The target is ejaculatory bulb-specific protein 3 from Anabrus simplex.

Target sequence: MSRTAVLCVVLAVLGLTSAEDKYTDKYDSIDLKGVLTNDRLRNLYVNCLLGTVTKCPEDVKALKSILPEALETNCAKCSEKQKQTMREIAVYLKKNHPADFEKLAEKYDPDGIYRARHPEI

Starting nanobody, numbered sequentially along the chain: EVQLQESGGGLVQAGGSLRLSCAASGRTDSTYGMGWFRQAPGKEREFVAEINIDIDTTYYADSVKGRFTISRDNAKNTVYLQMNSLKPEDTAVYYCAALVYDGGLKKYWGQGTQVTVSS

In silico complex, binder last:
């Protein structure tokens, strides 16, 4: 088997897995909406995302690391559940905590690209 | 695992003061908040006060605002609840709670300390 044929087979397998190159689902069981409806927990998470605190739970550190790319790419590497969760959280924050929403949007969607793609926000 | 040791409960007359203490040991690097809840006989456990371990932001239930003060001593991993102007309705078992990350944010509880406010 030539190196070219082996490489093509390996790339085809990796291409299938790369076509499913997605963000980790390790934190999908976290009730993020439950966090955001609790003032004390929401303030911890929002302050972590804004960078105004340095001691942050592991799940919000992971979110912080992917959020710029996720918003810029219209969540291209998100599962369908993660896409829906991101839209629901944005709608919730804009309606119920608009000051927090505006700060996060200024930091992570400064050009309004994600919000333009999702007018329900 | 975090362990919580409470002290300072007791009997006090209305209008009096008590100071509760809660010392945390174990997973202090994974603790993001500490606070107090209380449970009166026949009632559900209710939130009283909480402090963020990093920036010292405090939160209070409406029923205790202006009377209770939560604080902490970072060097001792200890939080305090200063309870002033106590009322009979403050009578309850007071539980220390720690907000710890363990596969998600989870609450760990102390065993509780009784506070009784007599008229």
């Amino acid at each position: 088997m030539s190196r070219t044929a082996v490489l093509c087979v390996v790339l085809a397998v990796l291409g299938l897995t790369s076509a499913e190159d997605k963000y980790t689902d390790k934190y999908d069981s976290i009730d993020l909406k439950g966090v955001l409806t609790n003032d004390r927990l929401r303030n911890l998470y929002v302050n972590c995302l804004l960078g105004t605190v340095t001691k942050c739970p592991e799940d919000v550190k992971a979110l912080k690391s992917i959020l710029p790319e996720a918003l810029e790419t219209n969540c291209a590497k998100c599962s369908e559940k993660q896409k829906q969760t991101m839209r629901e959280i944005a709608v919730y924050l804009k309606k119920n905590h608009p000051a927090d929403f505006e700060k996060l949007a200024e930091k992570y969607d400064p050009d309004g690209i994600y919000r333009a793609r999702h007018p329900e926000i | 695992e975090v362990q919580l040791q409470e002290s300072g409960g007791g009997l006090v007359q209305a209008g009096g003061s008590l100071r509760l203490s809660c010392a945390a040991s174990g997973r202090t690097d994974s603790t993001y908040g500490m606070g107090w809840f209380r449970q009166a006989p026949g009632k559900e456990r209710e939130f009283v006060a909480e402090i963020n371990i990093d920036i010292d932001t405090t939160y209070y239930a409406d029923s205790v605002k202006g009377r209770f003060t939560i604080s902490r001593d970072n060097a001792k991993n200890t939080v305090y609840l200063q309870m002033n102007s106590l009322k009979p309705e403050d009578t309850a078992v007071y539980y220390c709670a720690a907000l710890v990350y363990d596969g998600g944010l989870k609450k760990y509880w102390g065993q509780g300390t009784q506070v009784t406010v007599s008229s």

All structures and outcomes here are computed, and none has been tested by experiment.

The first variant combines D29F in CDR1 with K107R in CDR3, and is predicted to be deleterious. In the starting design, the binder's D29 only grazes target K55, while its K107 lies near another positive charge, target R40. The variant cannot be placed confidently on the target, and either mutation could be responsible. The starting sequence remains the working design.

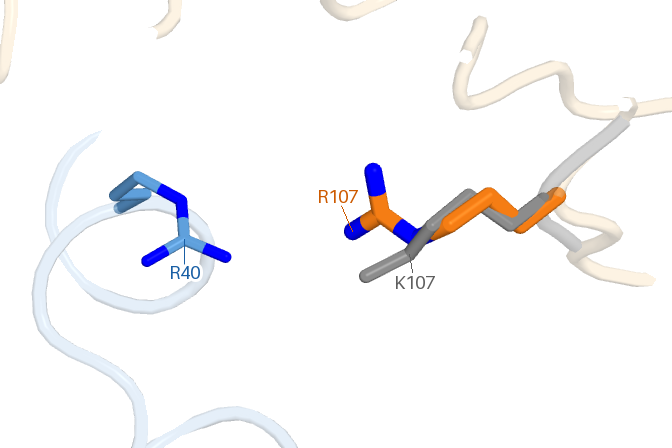
K107R near target R40, with the variant laid onto the earlier design's pose; in close-ups the old side chain is gray, the new one orange and the target's residues blue. Here and below, any dashes link polar atoms that lie close in one sampled model; the description keeps to bonds found in a majority of the models.

D29F alone is also predicted to be deleterious. It replaces a small acid at the edge of the interface with a bulky ring, and again no reliable pose emerges. Losing a negative charge near target K55 might matter, but so faint a contact explains little. The binder keeps D29.

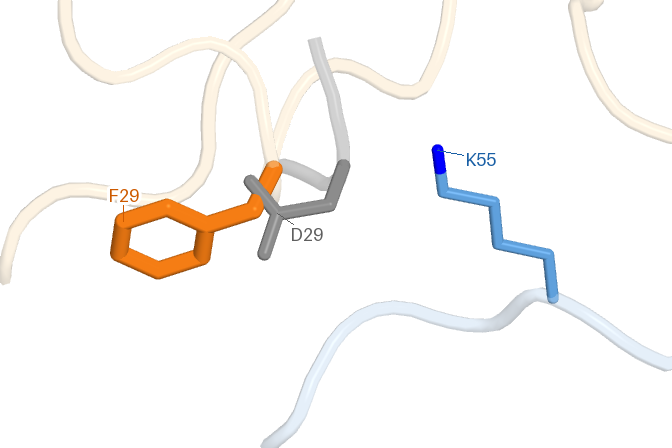
D29F beside target K55.

Pairing Y32M in CDR1 with G103F in CDR3 gives a variant predicted to be deleterious. The binder's Y32 rests against target K55, C56 and P57 and hydrogen bonds to the C56 backbone, whereas G103 only brushes target I30. Methionine has neither the ring nor the hydroxyl of tyrosine, and phenylalanine restricts a backbone that glycine leaves flexible. Either change could account for the uncertain pose, and both are dropped.

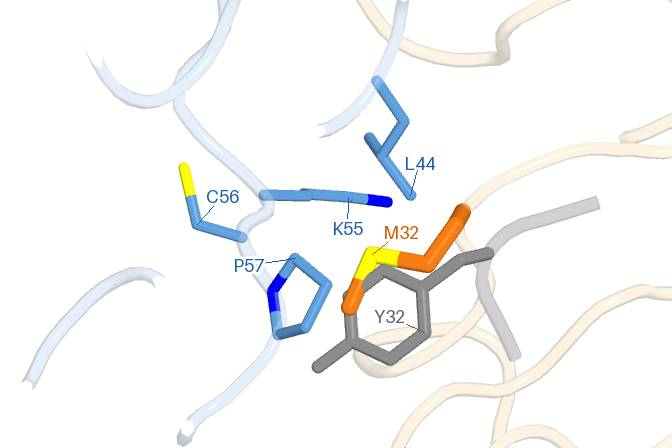
Y32M with target L44, K55, C56 and P57.

Next come D29L, I55V and Y101L, together predicted to be deleterious. Besides changing the peripheral D29, they shrink two binder side chains that lie against the target: I55 in CDR2 on target V53, and Y101 in CDR3 along target P57, E58 and D59. Smaller groups may cover these surfaces less well, but the variant has no dependable pose to inspect, and it is set aside.

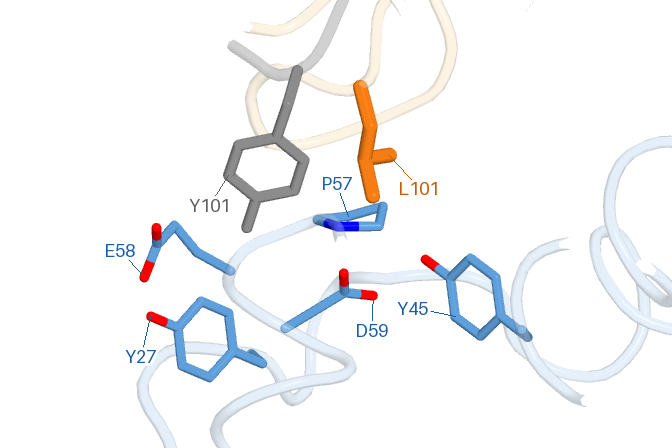
Y101L with target Y27, Y45, P57, E58 and D59.

The combination of D29S, D54Y and Y101F is predicted to be deleterious. The binder's D54, in CDR2, hydrogen bonds to the backbone of target T54 and K55 and sits against K55. A long tyrosine would struggle to reproduce that short reach, which may be why the placement becomes uncertain. The accompanying mutations, including removal of the hydroxyl from binder Y101, cannot be judged separately. None is kept.

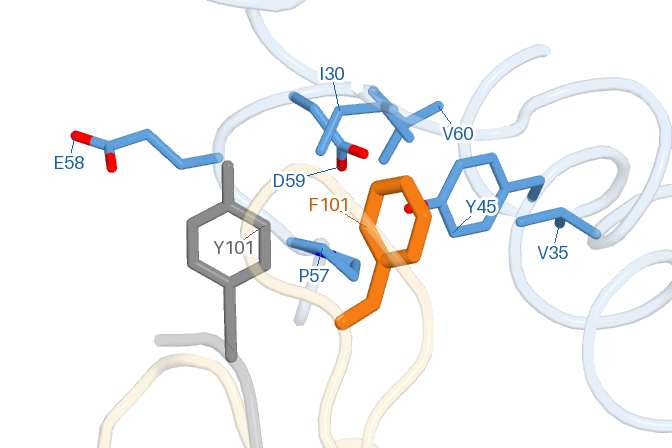
Y101F, with the variant laid onto the earlier design's pose, among target I30, V35, Y45, P57, E58, D59 and V60.

For D54L with G104V, the predicted effect is deleterious. Leucine is close to aspartate in size, but its side chain cannot hydrogen bond to the target backbone. In CDR3, the binder's G104 hardly meets target I30, and a branched valine could alter the loop's shape. No convincing complex is modelled, so the working design stands.

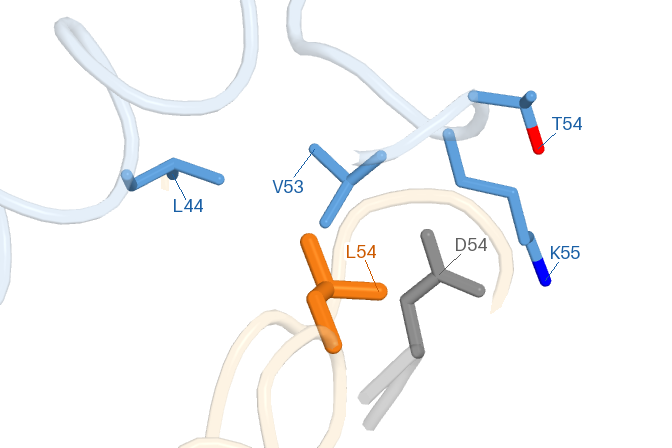
D54L with target L44, V53, T54 and K55.

D54S and G104T put polar residues at the same positions, and are predicted to be deleterious too. Serine can hydrogen bond, but it is shorter than aspartate and uncharged, and the pose is again unresolved. These results would fit a need for aspartate at binder position 54, although every replacement has come with other mutations. The binder retains D54 and G104.

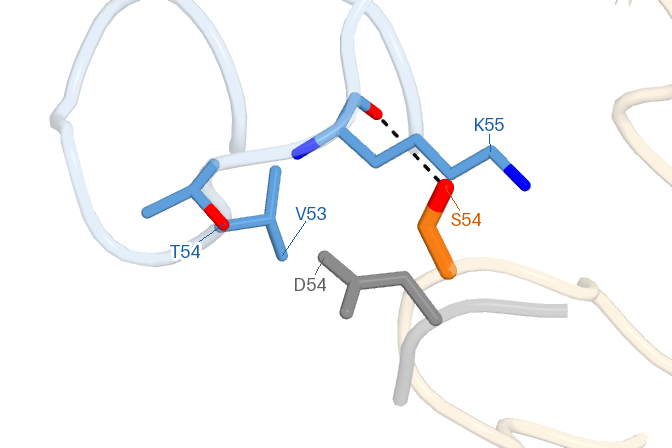
D54S with target V53, T54 and K55.

G33Y in CDR1, together with I53T in CDR2, is predicted to be beneficial. The binder's G33 has no lasting contact with the target, whereas Y33 lies against R40 and L44 on a target helix and hydrogen bonds to the R40 backbone. Binder I53 only skims target K55, but T53 hydrogen bonds to it. The neighboring binder Y32 also gains contact with target L44. Tyrosine plausibly fills unused space while threonine gives the lysine a polar partner, though their shares of the gain are unknown. Both enter the working design.

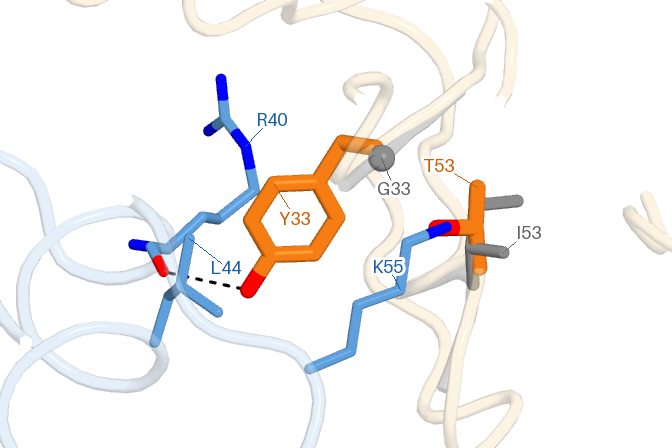
G33Y and I53T with target R40, L44 and K55.

In this new background, D29F is predicted to be neutral. The binder's F29 makes a backbone hydrogen bond with target K55, and its L105 picks up contact with target L41, yet these bring no clear advantage. A mutation that unsettled the starting design is now tolerated, perhaps because Y33 and T53 help hold the binder in place. The working design keeps D29.

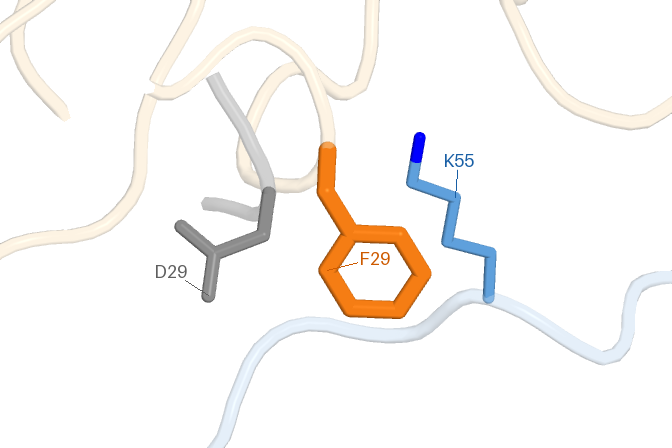
D29F and target K55.

A variant carrying E50V, Y101F and G103D is predicted to be strongly deleterious. The binder's E50, in CDR2, lies against target R40 and forms a salt bridge with it, which valine cannot do. G103D adds an acid close to the hydrophobic target I30, while Y101F keeps the ring that covers target P57, E58 and D59. Removing the salt bridge is a plausible cause, but with several changes and no trustworthy pose, this remains an inference. The variant is discarded.

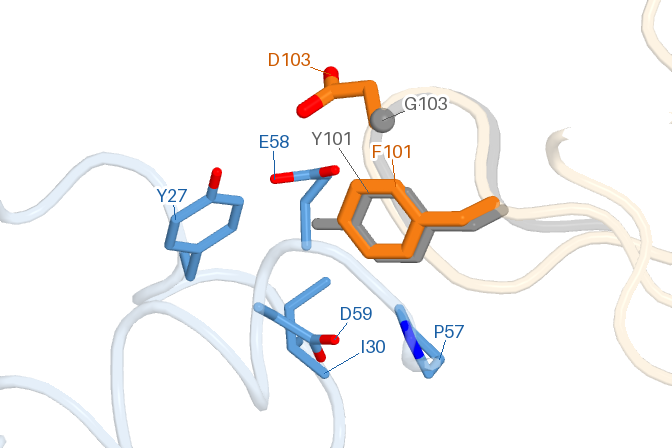
Y101F and G103D with target Y27, I30, P57, E58 and D59.

On its own, K107R is predicted to be strongly beneficial. The contacts do not explain this, since the binder's arginine, like the lysine before it, sits near the positive charge of target R40. Arginine spreads its charge over a flat group that can stack with another arginine or support its own loop, though neither role is established here. R107 joins the working design. Its earlier showing, alongside D29F and without Y33 and T53, was a poor guide to its effect now.

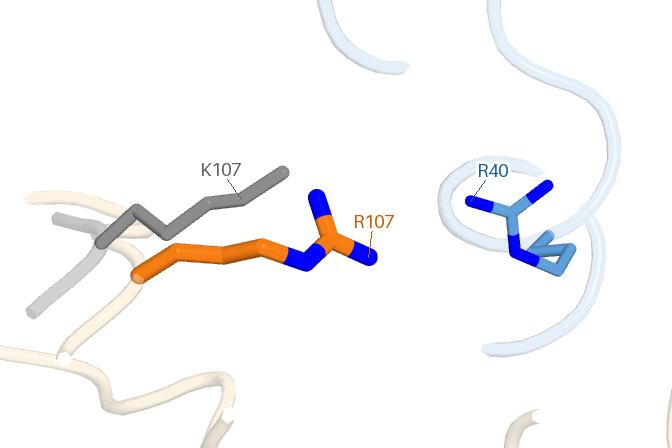
K107R next to target R40.

With Y32H, the prediction is strongly deleterious. The binder's Y32 by now touches target L44, K55, C56 and P57, linking the helix to the loop, and still hydrogen bonds to the C56 backbone. Histidine is aromatic but shorter and more polar, and the variant has no well-defined pose. This single mutation suggests that tyrosine's reach and broad face matter, in keeping with the earlier variant containing Y32M. Y32 stays.

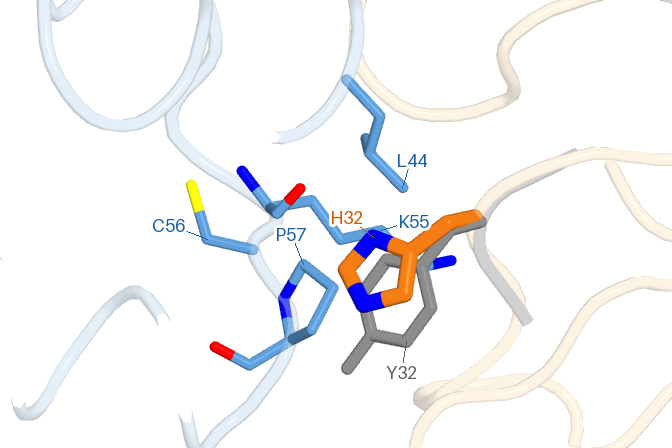
Y32H, with the variant laid onto the earlier design's pose, beside target L44, K55, C56 and P57.

R107S is predicted to be strongly deleterious. Serine removes the like charge near target R40, which might seem helpful, yet the binder can no longer be positioned with confidence. Simple repulsion is therefore a poor account of binder position 107. Something about arginine's length or shape appears to matter, and it is retained.

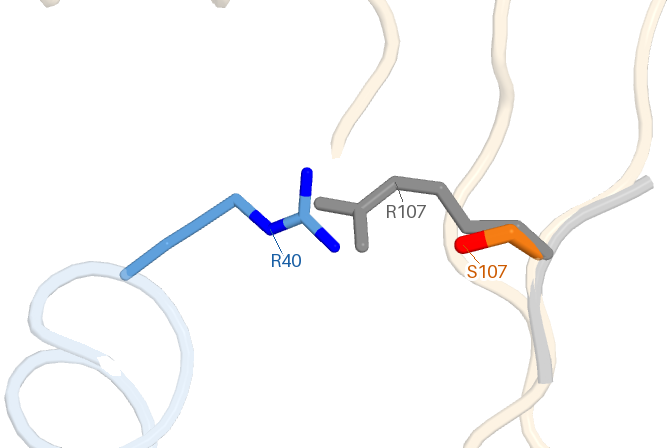
R107S and target R40.

Changing the binder at position 101, with Y101V, is predicted to be strongly deleterious. The tyrosine extends across target P57, E58 and D59, and with valine no secure pose is found. A short, branched side chain probably cannot stand in for the flat ring, even though it is hydrophobic. The mutation is not carried forward.

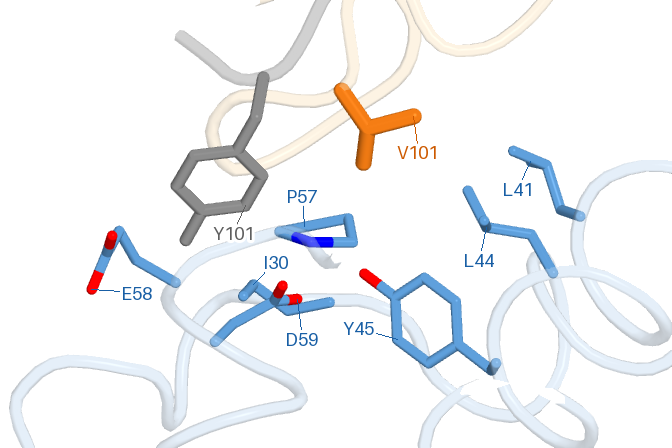
Y101V among target I30, L41, L44, Y45, P57, E58 and D59.

Y101S is predicted to be deleterious, though less severely. The binder keeps a pose, in which S101 still touches target P57 but no longer reaches E58 or D59. A hydroxyl without the ring seems to cover too little surface. Size alone cannot explain why serine fares better than valine, whose branching may suit the loop poorly. The working design keeps Y101.

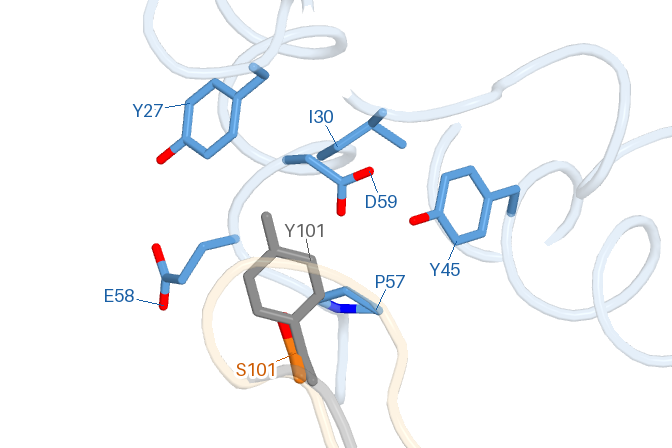
Y101S with target Y27, I30, Y45, P57, E58 and D59.

Together, D29Y, T31S and Y101F are predicted to be beneficial. The binder's F101 preserves the contacts with target P57, E58 and D59 and adds target Y27 and I30, hydrophobic neighbors that may suit a ring without a hydroxyl. In CDR1, Y29 gains a backbone hydrogen bond to target K55, and S31 maintains the one T31 made. Meanwhile, binder T28 loses its backbone bond to K55, and binder E50 stops packing against target R40 but keeps the salt bridge. Y101F also appeared in two deleterious combinations, so it cannot take the credit by itself. All three mutations are carried forward.

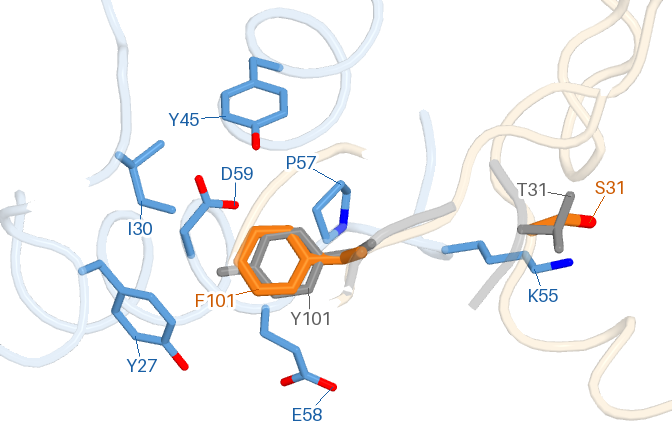
Y101F and T31S with target Y27, I30, Y45, K55, P57, E58 and D59.

This working design is the best overall, carrying D29Y, T31S, G33Y, I53T, Y101F and K107R. Its modelled interface is confident, and it is predicted to be far better than the start.

Final sequence: EVQLQESGGGLVQAGGSLRLSCAASGRTYSSYYMGWFRQAPGKEREFVAEINTDIDTTYYADSVKGRFTISRDNAKNTVYLQMNSLKPEDTAVYYCAALVFDGGLKRYWGQGTQVTVSS

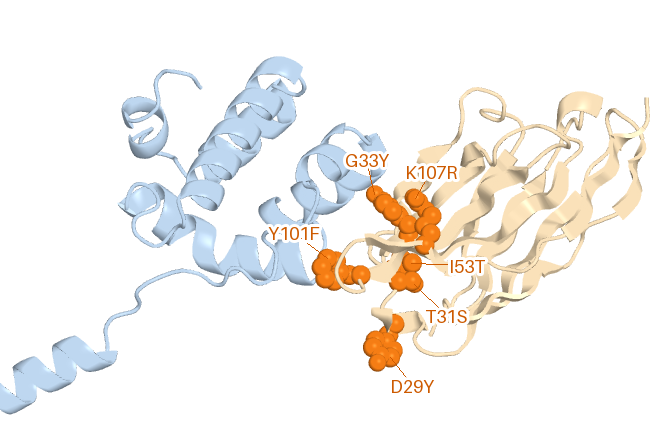
The whole final complex, with the target pale blue, the binder pale orange and the side chains that differ from the start shown as orange spheres.

The predictions favor a binder that grips both the target helix around R40 and the loop from V53 to P57. On the helix, target R40 is met by an acid at binder position 50 and by aromatic residues, F47, Y33 and Y59, with Y59 also hydrogen bonding to target N43. Binder L99 and L105 cover the hydrophobic surface nearby, L99 on target L41 and L105 on target V35, L41, Y45 and P57. Of these, F47, Y59, L99 and L105 were never varied, so their roles rest on modelled contacts alone.

On the loop, the favored design offers target K55 and the surrounding backbone short polar side chains, binder T53 and D54, along with backbone bonds from binder positions 29 and 31, while binder I55 covers target V53. The firmest preferences, each supported by single mutations, are tyrosine at binder position 32, an aromatic ring at 101 and arginine at 107, despite its like-charged neighbor.

The predictions argue against shrinking the side chains at 32, 101 or 107. More tentatively, because those mutations came in groups, they discourage removing the acids at binder positions 50 and 54 or replacing the CDR3 glycines at 103 and 104.